The site on this target, a metallo-beta-lactamase domain-containing protein from Sordariomycetes, is made mostly of loops. Aromatic and aliphatic side chains lie among polar groups and exposed backbone, so a binder has to cover greasy surface without stranding the hydrogen-bonding groups beside it.

Target sequence: MSFTPEPYDPVTAATWLVCVTCGTQFPTDDRSKVKTCHICDDPRQFVPASGQSFSTLEELGKTHRNEFTPCPADSRLTFISSTPKLAIGQRAILIQTPEGNILWDCISLLDEETISRIQALGGLRAIVISHPHFYSTHVQWARAFGCPVYLSAEDARWATMASAHQIPLASTETEVVSGVKAIKLGGHFPGSMVLLFDGRLLIADTLMTTASGVGGWEVDATGTSRSKPPGLNSFSFLYSIPNFIPLNLDEMSRMWGILKKYEFRATYGGFTGMDIEDEGVKGRVLESMKIQARHMGYGESEFMQTKL

Starting design, a 73-residue helical minibinder: MADYRDRSEYDREYRRAFRASFRIQLADFYAVYYPPDEAGIRLRYVLKDVDGMSDQELFQYAFRFFEDIMSRR

Folding the sequences together gives this model.
């Protein structure tokens, strides 16, 4: 799928079309110019039989607001999400550092209250977006805060707009500011990234946290004590999230070859509740890849011998 | 596995891998949300149902399953 982004045009941005499925914004209010969202016209997304539909920031602002939720484990992190659910329903994560604030990923709704709240926290030094499904309205965000938006170079063709704020990342690792690294793992998209900050790995859809990954295993649903059942993965590695189409062995092996070089004790997924605080979480990523590989028929592969 | 660009062979490989991987997702769900003795029984029945689905039926089922999981978070 090939798409040539249009130059950004700031006139009437509030009435520009926003894809209802993924929340990406197109630089036009003319439905005849955008019949489908190319990001969502893809086997990795659900396309309803009636076709894709569009809204605008003006319309969405009437019925949605953004909530700011401090991370319980680390007050330097703040989760930002729209309520009620908007588009995919992902969160962005604000990281406050001595070198400036970094926004990990993006959400579509940007209103005056959101701008004011982030400015009161010190504004944004940069925005880093993991992959095209979360591109949202990132040019609006970058303009509002006067900052660059880092996107993987491999995925840049998915963007709907061309803007001087957009900085394509070509390297596997980029230090956004001191202590904050963008790491390109690929997989879900060729340029899919994770972000590392002080042992905390922000994983978006690059690694998908499972319910058993966040669960308390000390008691079952009836309140009875138990051990964690064997063979459950903490993460899934997915080409398509909504219908659970997996990445193959070669992709998982390549991703691990990059990720193994980094140390982390926590992961934060793209959605509310996908938080893991565990000194052993890196080992749980590798074990999850092995569990998935075994179930996919690769139990005798060389990958199964990989050590932490 | 050969690097194969025939779409019909590529789609077959993905469908096999999808069904295998989806069984992990189901096992995870029942282990988290049901008591252990009940979880095993429910998983066995749902796996039987899933194994009988066409690929289209399974994609629709998987999407609804995803929505259910996300509503619990």
């Amino acid at each position: 799928m090939s798409f040539t982004p249009e130059p950004y045009d700031p006139v009437t941005a509030a009435t520009w079309l926003v894809c209802v499925t993924c929340g990406t914004q197109f630089p036009t209010d003319d439905r005849s110019k955008v019949k489908t969202c190319h990001i969502c016209d893809d086997p990795r997304q659900f396309v309803p039989a009636s076709g894709q539909s569009f809204s605008t920031l003006e319309e969405l602002g009437k019925t949605h607001r953004n909530e700011f939720t401090p991370c319980p484990a680390d007050s330097r992190l703040t989760f930002i999400s729209s309520t009620p659910k908007l588009a995919i329903g992902q969160r962005a994560i604000l990281i406050q550092t001595p070198e400036g604030n970094i926004l990990w990923d993006c959400i579509s709704l940007l209103d005056e209250e959101t701008i004011s709240r982030i400015q009161a926290l010190g504004g944004l030094r940069a925005i880093v977006i993991s992959h095209p499904h979360f591109y949202s309205t990132h040019v609006q965000w970058a303009r509002a805060f006067g900052c660059p938006v880092y996107l993987s170079a491999e995925d840049a063709r998915w963007a709907t707009m061309a803007s001087a704020h957009q900085i394509p990342l070509a390297s596997t690792e980029t230090e956004v500011v001191s202590g904050v690294k963008a790491i390109k793992l690929g997989g879900h998209f060729p340029g899919s990234m994770v972000l590392l900050f002080d042992g905390r790995l922000l994983i978006a859809d690059t690694l998908m946290t499972t319910a058993s990954g966040v669960g308390g295993w000390e008691v079952d649903a009836t309140g009875t004590s138990r051990s964690k059942p064997p063979g459950l993965n903490s993460f899934s590695f997915l080409y398509s999230i909504p219908n659970f189409i997996p990445l193959n062995l070669d992709e998982m092996s390549r991703m691990w070859g990059i990720l193994k070089k980094y140390e982390f004790r926590a992961t934060y997924g793209g959605f509310t509740g996908m938080d893991i605080e565990d000194e052993g979480v890196k080992g749980r990523v590798l074990e999850s890849m092995k569990i998935q590989a075994r179930h996919m028929g690769y139990g005798e592969s060389e990958f199964m011998q990989t050590k932490l | 596995m050969a690097d194969y660009r025939d779409r019909s062979e590529y789609d077959r490989e993905y469908r096999r891998a999808f069904r295998a991987s989806f069984r992990i997702q189901l096992a995870d769900f029942y282990a988290v949300y049901y008591p252990p003795d009940e979880a095993g029984i429910r998983l066995r029945y749902v796996l039987k149902d899933v194994d009988g689905m066409s690929d289209q039926e399974l994609f629709q089922y998987a999407f609804r399953f995803f929505e259910d999981i996300m509503s619990r978070r």

All structures and outcomes here are computed, not measured. Substitutions always refer to the binder, and each candidate is made from the best design so far, called the working design.

## Candidate 1: midway along helix 1

The I24L/A27E/D28S candidate is predicted to bind less tightly than the working design. Binder I24 packs against target I291, Q292 and H295, A27 grazes L232, and D28 hydrogen-bonds to target S212 and the backbone of A211 and S212. Serine may be too short and weak an acceptor to replace that carboxylate, but the candidate has no reliable pose, and any of the substitutions could be responsible.

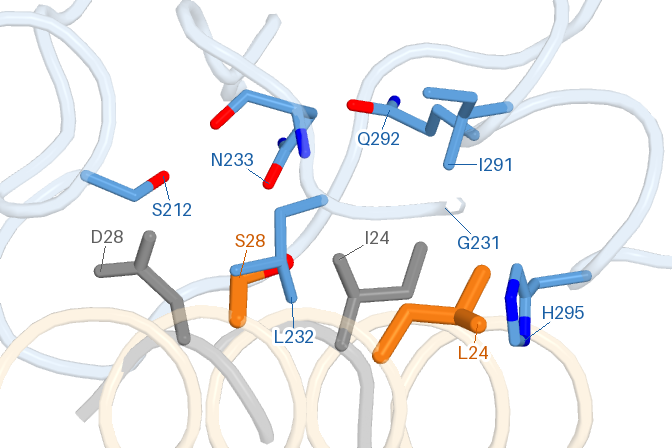
D28S and I24L overlaid on the earlier pose near target S212, Q292 and H295, with old side chains gray, new ones orange and target residues blue. Here and below, any dashes link polar atoms that lie close in one sampled model; the description keeps to bonds found in a majority of the models.

## Candidate 2: positions 1 and 33

The predicted effect of M1L/Y33V on binding is detrimental. Binder M1 has no lasting contact, whereas Y33 rests on target A211. The new pose is uncertain. Trading a broad ring for a short, branched side chain is the likelier cause, though it is not tested alone.

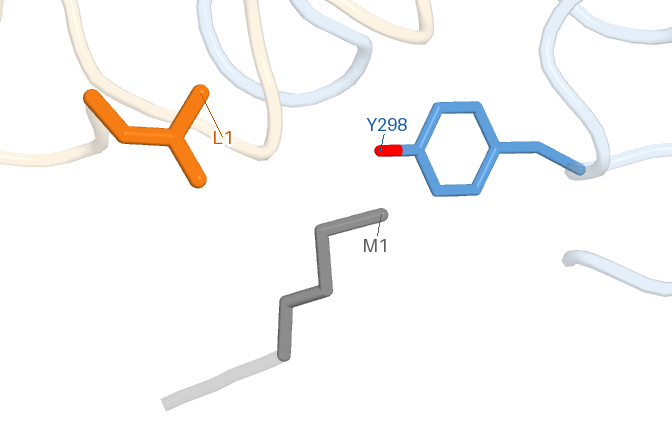
M1L overlaid on the earlier pose, with target Y298.

## Candidate 3: position 31

For A31I, the computed result is a large loss relative to the working design. Binder A31 packs on target L232 while its backbone hydrogen-bonds to R226. Isoleucine yields no dependable pose, which suggests that this close approach leaves little room for a branched side chain.

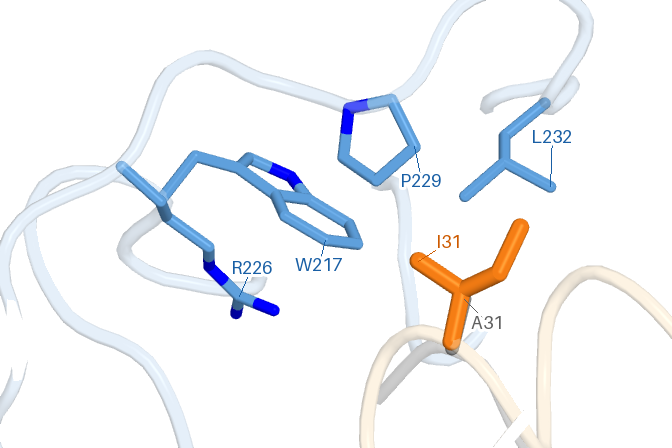
A31I overlaid on the earlier pose among target W217, R226, P229 and L232.

## Candidate 4: position 14

Y14Q sharply weakens predicted affinity. The binder's tyrosine lies against target I245, and with glutamine the binder cannot be placed confidently. A flexible amide is probably a poor replacement for a flat ring on this hydrophobic surface.

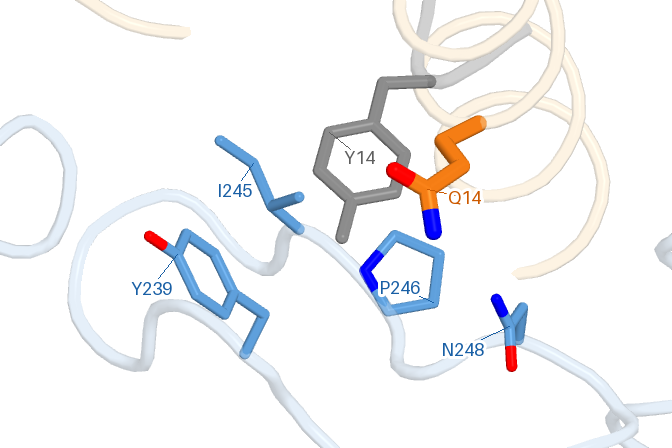
Y14Q overlaid on the earlier pose near target Y239, I245 and P246.

## Candidate 5: positions 34, 62 and 65

Y34R/A62Y/F65I is expected to bind much more weakly than the working design. Binder Y34 only brushes target A221, but on helix 3, A62 packs on target N243 and F65 on F244. Tyrosine could crowd the first spot and isoleucine underfill the second. Without a trustworthy pose or separate tests, both remain guesses.

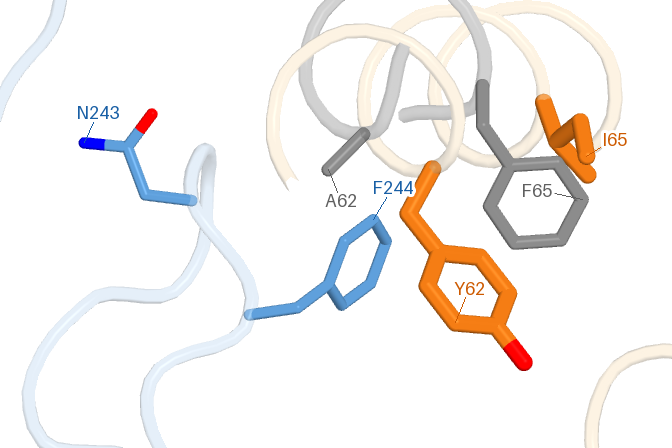
A62Y and F65I beside target N243 and F244.

## Candidate 6: positions 17 and 32

A17H/V32A is predicted to destabilize the complex severely. Binder A17 makes glancing contact with target P246 and M296, while V32 nestles against A211, S212 and W217. Histidine adds bulk at one site and alanine removes hydrophobic packing at the other, and the pose is too uncertain to separate their effects. The starting sequence remains the working design.

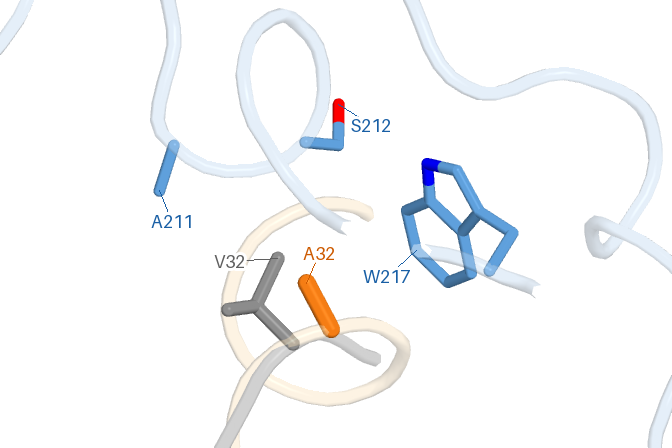
V32A overlaid on the earlier pose near target A211, S212 and W217.

## Candidate 7: positions 17 and 63

The A17H/F63Y candidate is predicted to bind more tightly than the working design. Where alanine hardly reached the target, H17 packs on M296 and Y298 and hydrogen-bonds to both, using the backbone of M296. Binder Y63 keeps phenylalanine's contacts with target F46 and P242, and binder S21 gains a hydrogen bond to the target's F244 backbone.

The contacts point to histidine, whose ring can both pack and bond, although its share is not isolated. They also make V32A the stronger suspect in candidate 6. Both A17H and F63Y are carried forward.

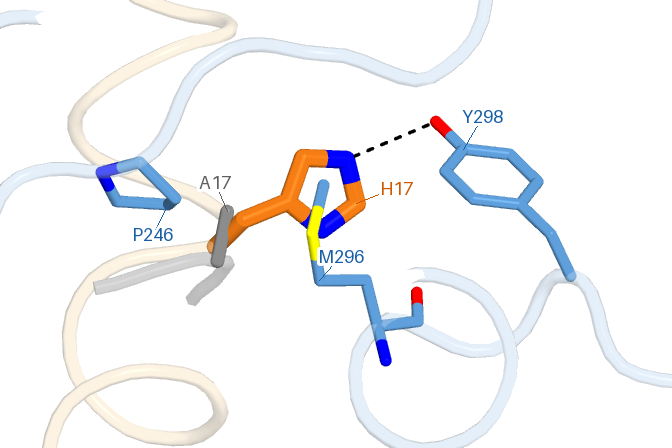
A17H beside target P246, M296 and Y298.

## Candidate 8: positions 9 and 69

The modelled effect of E9M/I69V on binding is about neutral. Neither residue at position 9 engages the target. Valine gives up I69's faint contact with target F244, while binder F59 picks up packing on I245. These changes appear marginal, and neither substitution is kept.

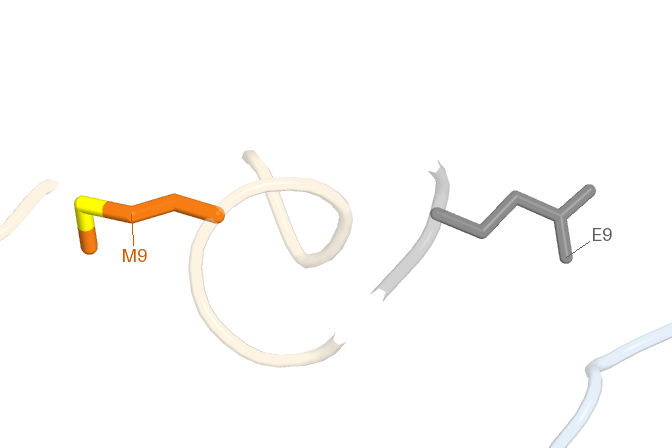
E9M, with the old binder overlaid on the new pose and no target residue close enough to draw.

## Candidate 9: positions 18, 31 and 33

For F18M/A31K/Y33F, the prediction is a heavy loss relative to the working design. Binder F18 packs on target F244 and I245, A31 sits against L232 and R226, and Y33 covers A211. No credible pose emerges. Lysine would put bulk and positive charge near the target's arginine, consistent with the crowding inferred for A31I, but the other substitutions may contribute. The candidate is dropped.

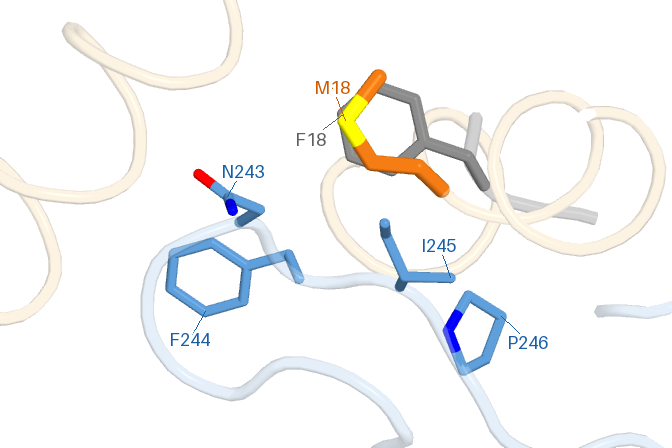
F18M beside target N243, F244, I245 and P246.

## Candidate 10: positions 5, 22 and 73

R5N/F22V/R73M improves predicted affinity. At the binder's C terminus, arginine packed on target M274, and methionine extends that contact to T210 and A211. An uncharged, flexible side chain plausibly suits this largely nonpolar patch.

Position 5 stays clear of the target. V22 only skims target N243 and F244, where F22 packed on F244, and binder I24 loses contact with Q292. Credit cannot be divided, and all three substitutions enter the working design.

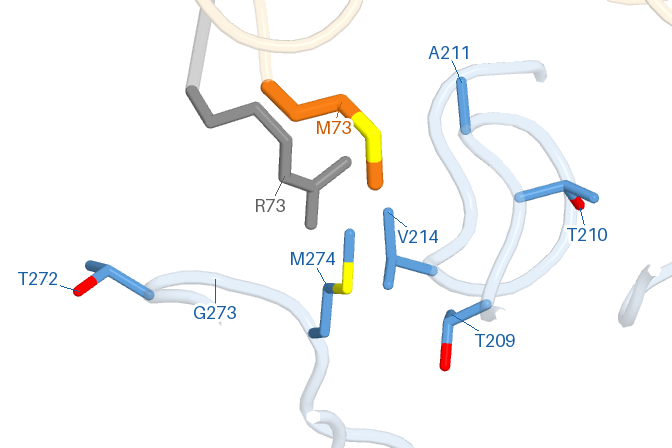
R73M near target T210, A211 and M274.

## Candidate 11: position 18

F18H is expected to bind more strongly than the working design. Histidine preserves phenylalanine's packing on target I245 and adds a hydrogen bond to the N243 backbone, while binder I24 regains Q292. The likely advantage is a ring that covers hydrophobic surface and also satisfies the loop's exposed backbone. F18H is retained.

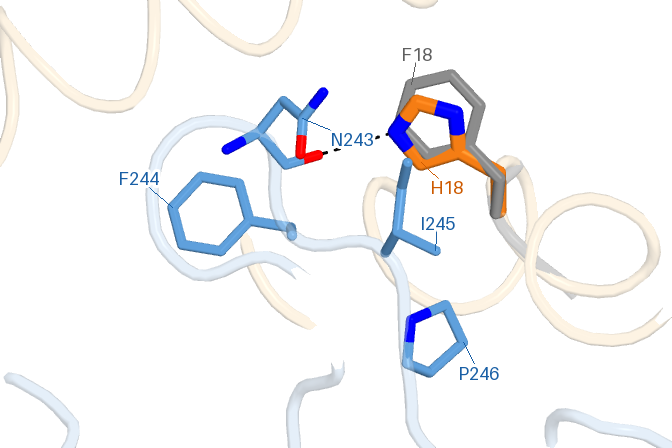
F18H against target N243, F244, I245 and P246.

## Candidate 12: positions 5 and 25

N5R/Q25H leaves the computed stability of the complex about unchanged. Unlike N5, the restored arginine reaches target D41, forming a salt bridge and a backbone hydrogen bond. H25 keeps glutamine's bond to target S236 and packing on F244, and adds packing on S236 and L238. Binder E67 gains target F46, while binder M70 loses M274. The contacts do not explain why these additions bring no net benefit, and the working design stands.

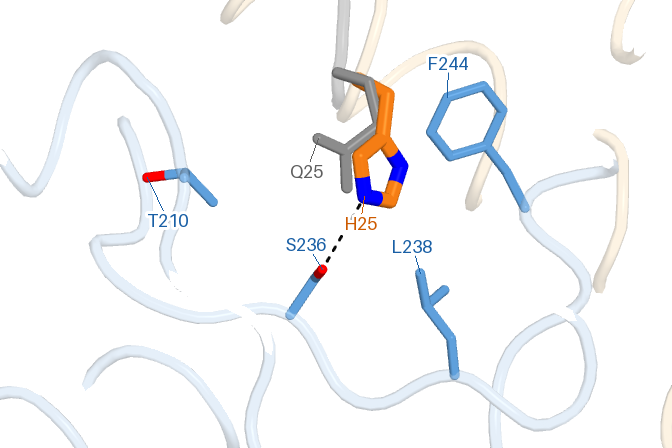
Q25H among target T210, S236, L238 and F244.

## Candidate 13: position 18

Taken alone, H18D is predicted to bind far less tightly than the working design. Aspartate still touches target I245 but loses the N243 backbone bond, and a new bond from binder R7 to the target's D41 backbone does not compensate. Phenylalanine also lacked the N243 bond, so the size of the loss may reflect a charge placed against hydrophobic surface, with no ring to cover it. H18 stays.

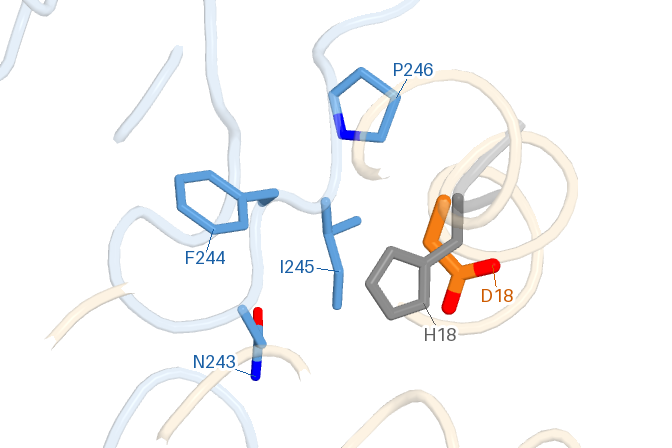
H18D beside target N243, F244, I245 and P246.

## Candidate 14: positions 17 and 21

The predicted effect of H17S/S21W is strongly detrimental. S17 touches target P246 but forfeits histidine's packing and hydrogen bonds with M296 and Y298. W21 spreads across target F244, P246, Q292 and H295, yet loses serine's bond to the F244 backbone.

Neighboring contacts shift too: binder Y14 trades target Y239 and L247 for I245, and I24 loses Q292. Added bulk apparently cannot replace well-placed hydrogen bonds here, though either substitution could dominate. Neither is kept.

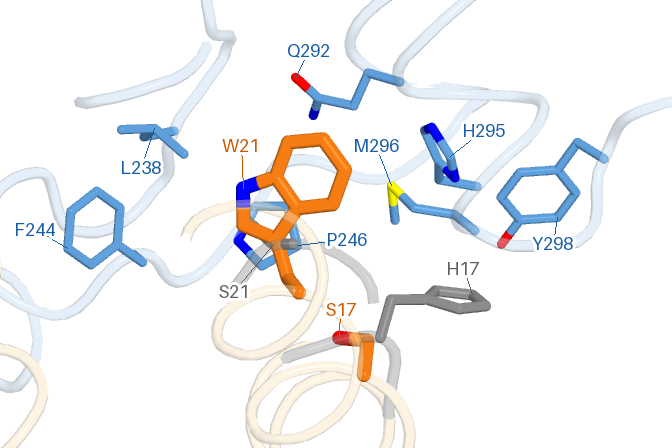
S21W and H17S near target F244, P246, H295, M296 and Y298.

## Candidate 15: position 38

For E38R, the modelled result is rough parity with the working design. This helix 2 position has no steady target contact with either charge, which probably explains the indifference. Binder A20 gains packing on target M296 without evident benefit, and the substitution is not adopted.

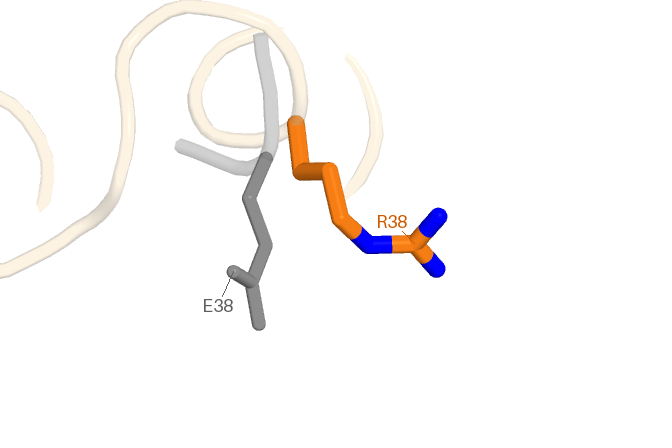
E38R, with no target residue close enough to draw.

## The resulting design

The best design is candidate 11, which carries R5N/A17H/F18H/F22V/F63Y/R73M. Its interface is confidently modelled, and its predicted binding is far better than that of the starting design.

Final sequence: MADYNDRSEYDREYRRHHRASVRIQLADFYAVYYPPDEAGIRLRYVLKDVDGMSDQELFQYAYRFFEDIMSRM

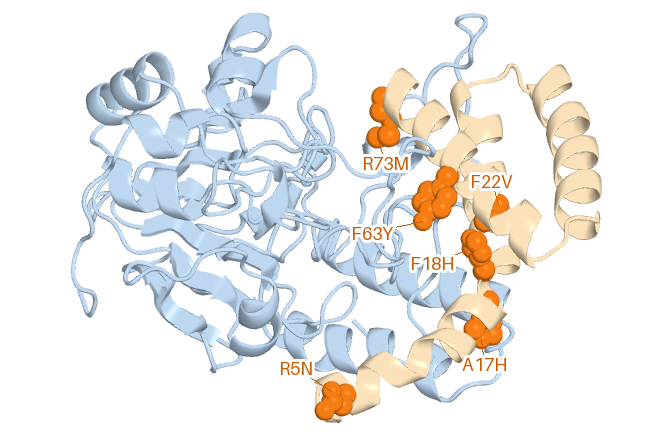
The whole final complex, with the target pale blue, the binder pale orange and side chains that differ from the start as orange spheres.

## What the target wants

The predictions favor rings with polar groups along binder helix 1. H18 has the most direct support, pairing packing on target I245 with a bond to the N243 backbone. H17 plays a similar role at target M296 and Y298. Y14 now packs on target Y239 and L247 and hydrogen-bonds to E251.

Further along, the models favor keeping a small polar residue at 21 for the target's F244 backbone, a hydrogen-bonding residue at 25 for S236, and aspartate at 28 for S212. Alanine suits position 31, with V32 and Y33 covering target A211. On helix 3, small A62 and aromatic Y63, F65 and F66 meet target F46 and the I241 to F244 loop, while methionines at 70 and 73 cover M274. Much of this rests on contacts or combined substitutions and is less certain.

The clearest things to avoid are branched bulk at binder position 31, glutamine in place of the ring at 14, and aspartate at 18. Changes at 9 and 38 appear to matter little, and extra contacts do not by themselves improve predicted binding, least of all when they displace hydrogen bonds to the target's backbone.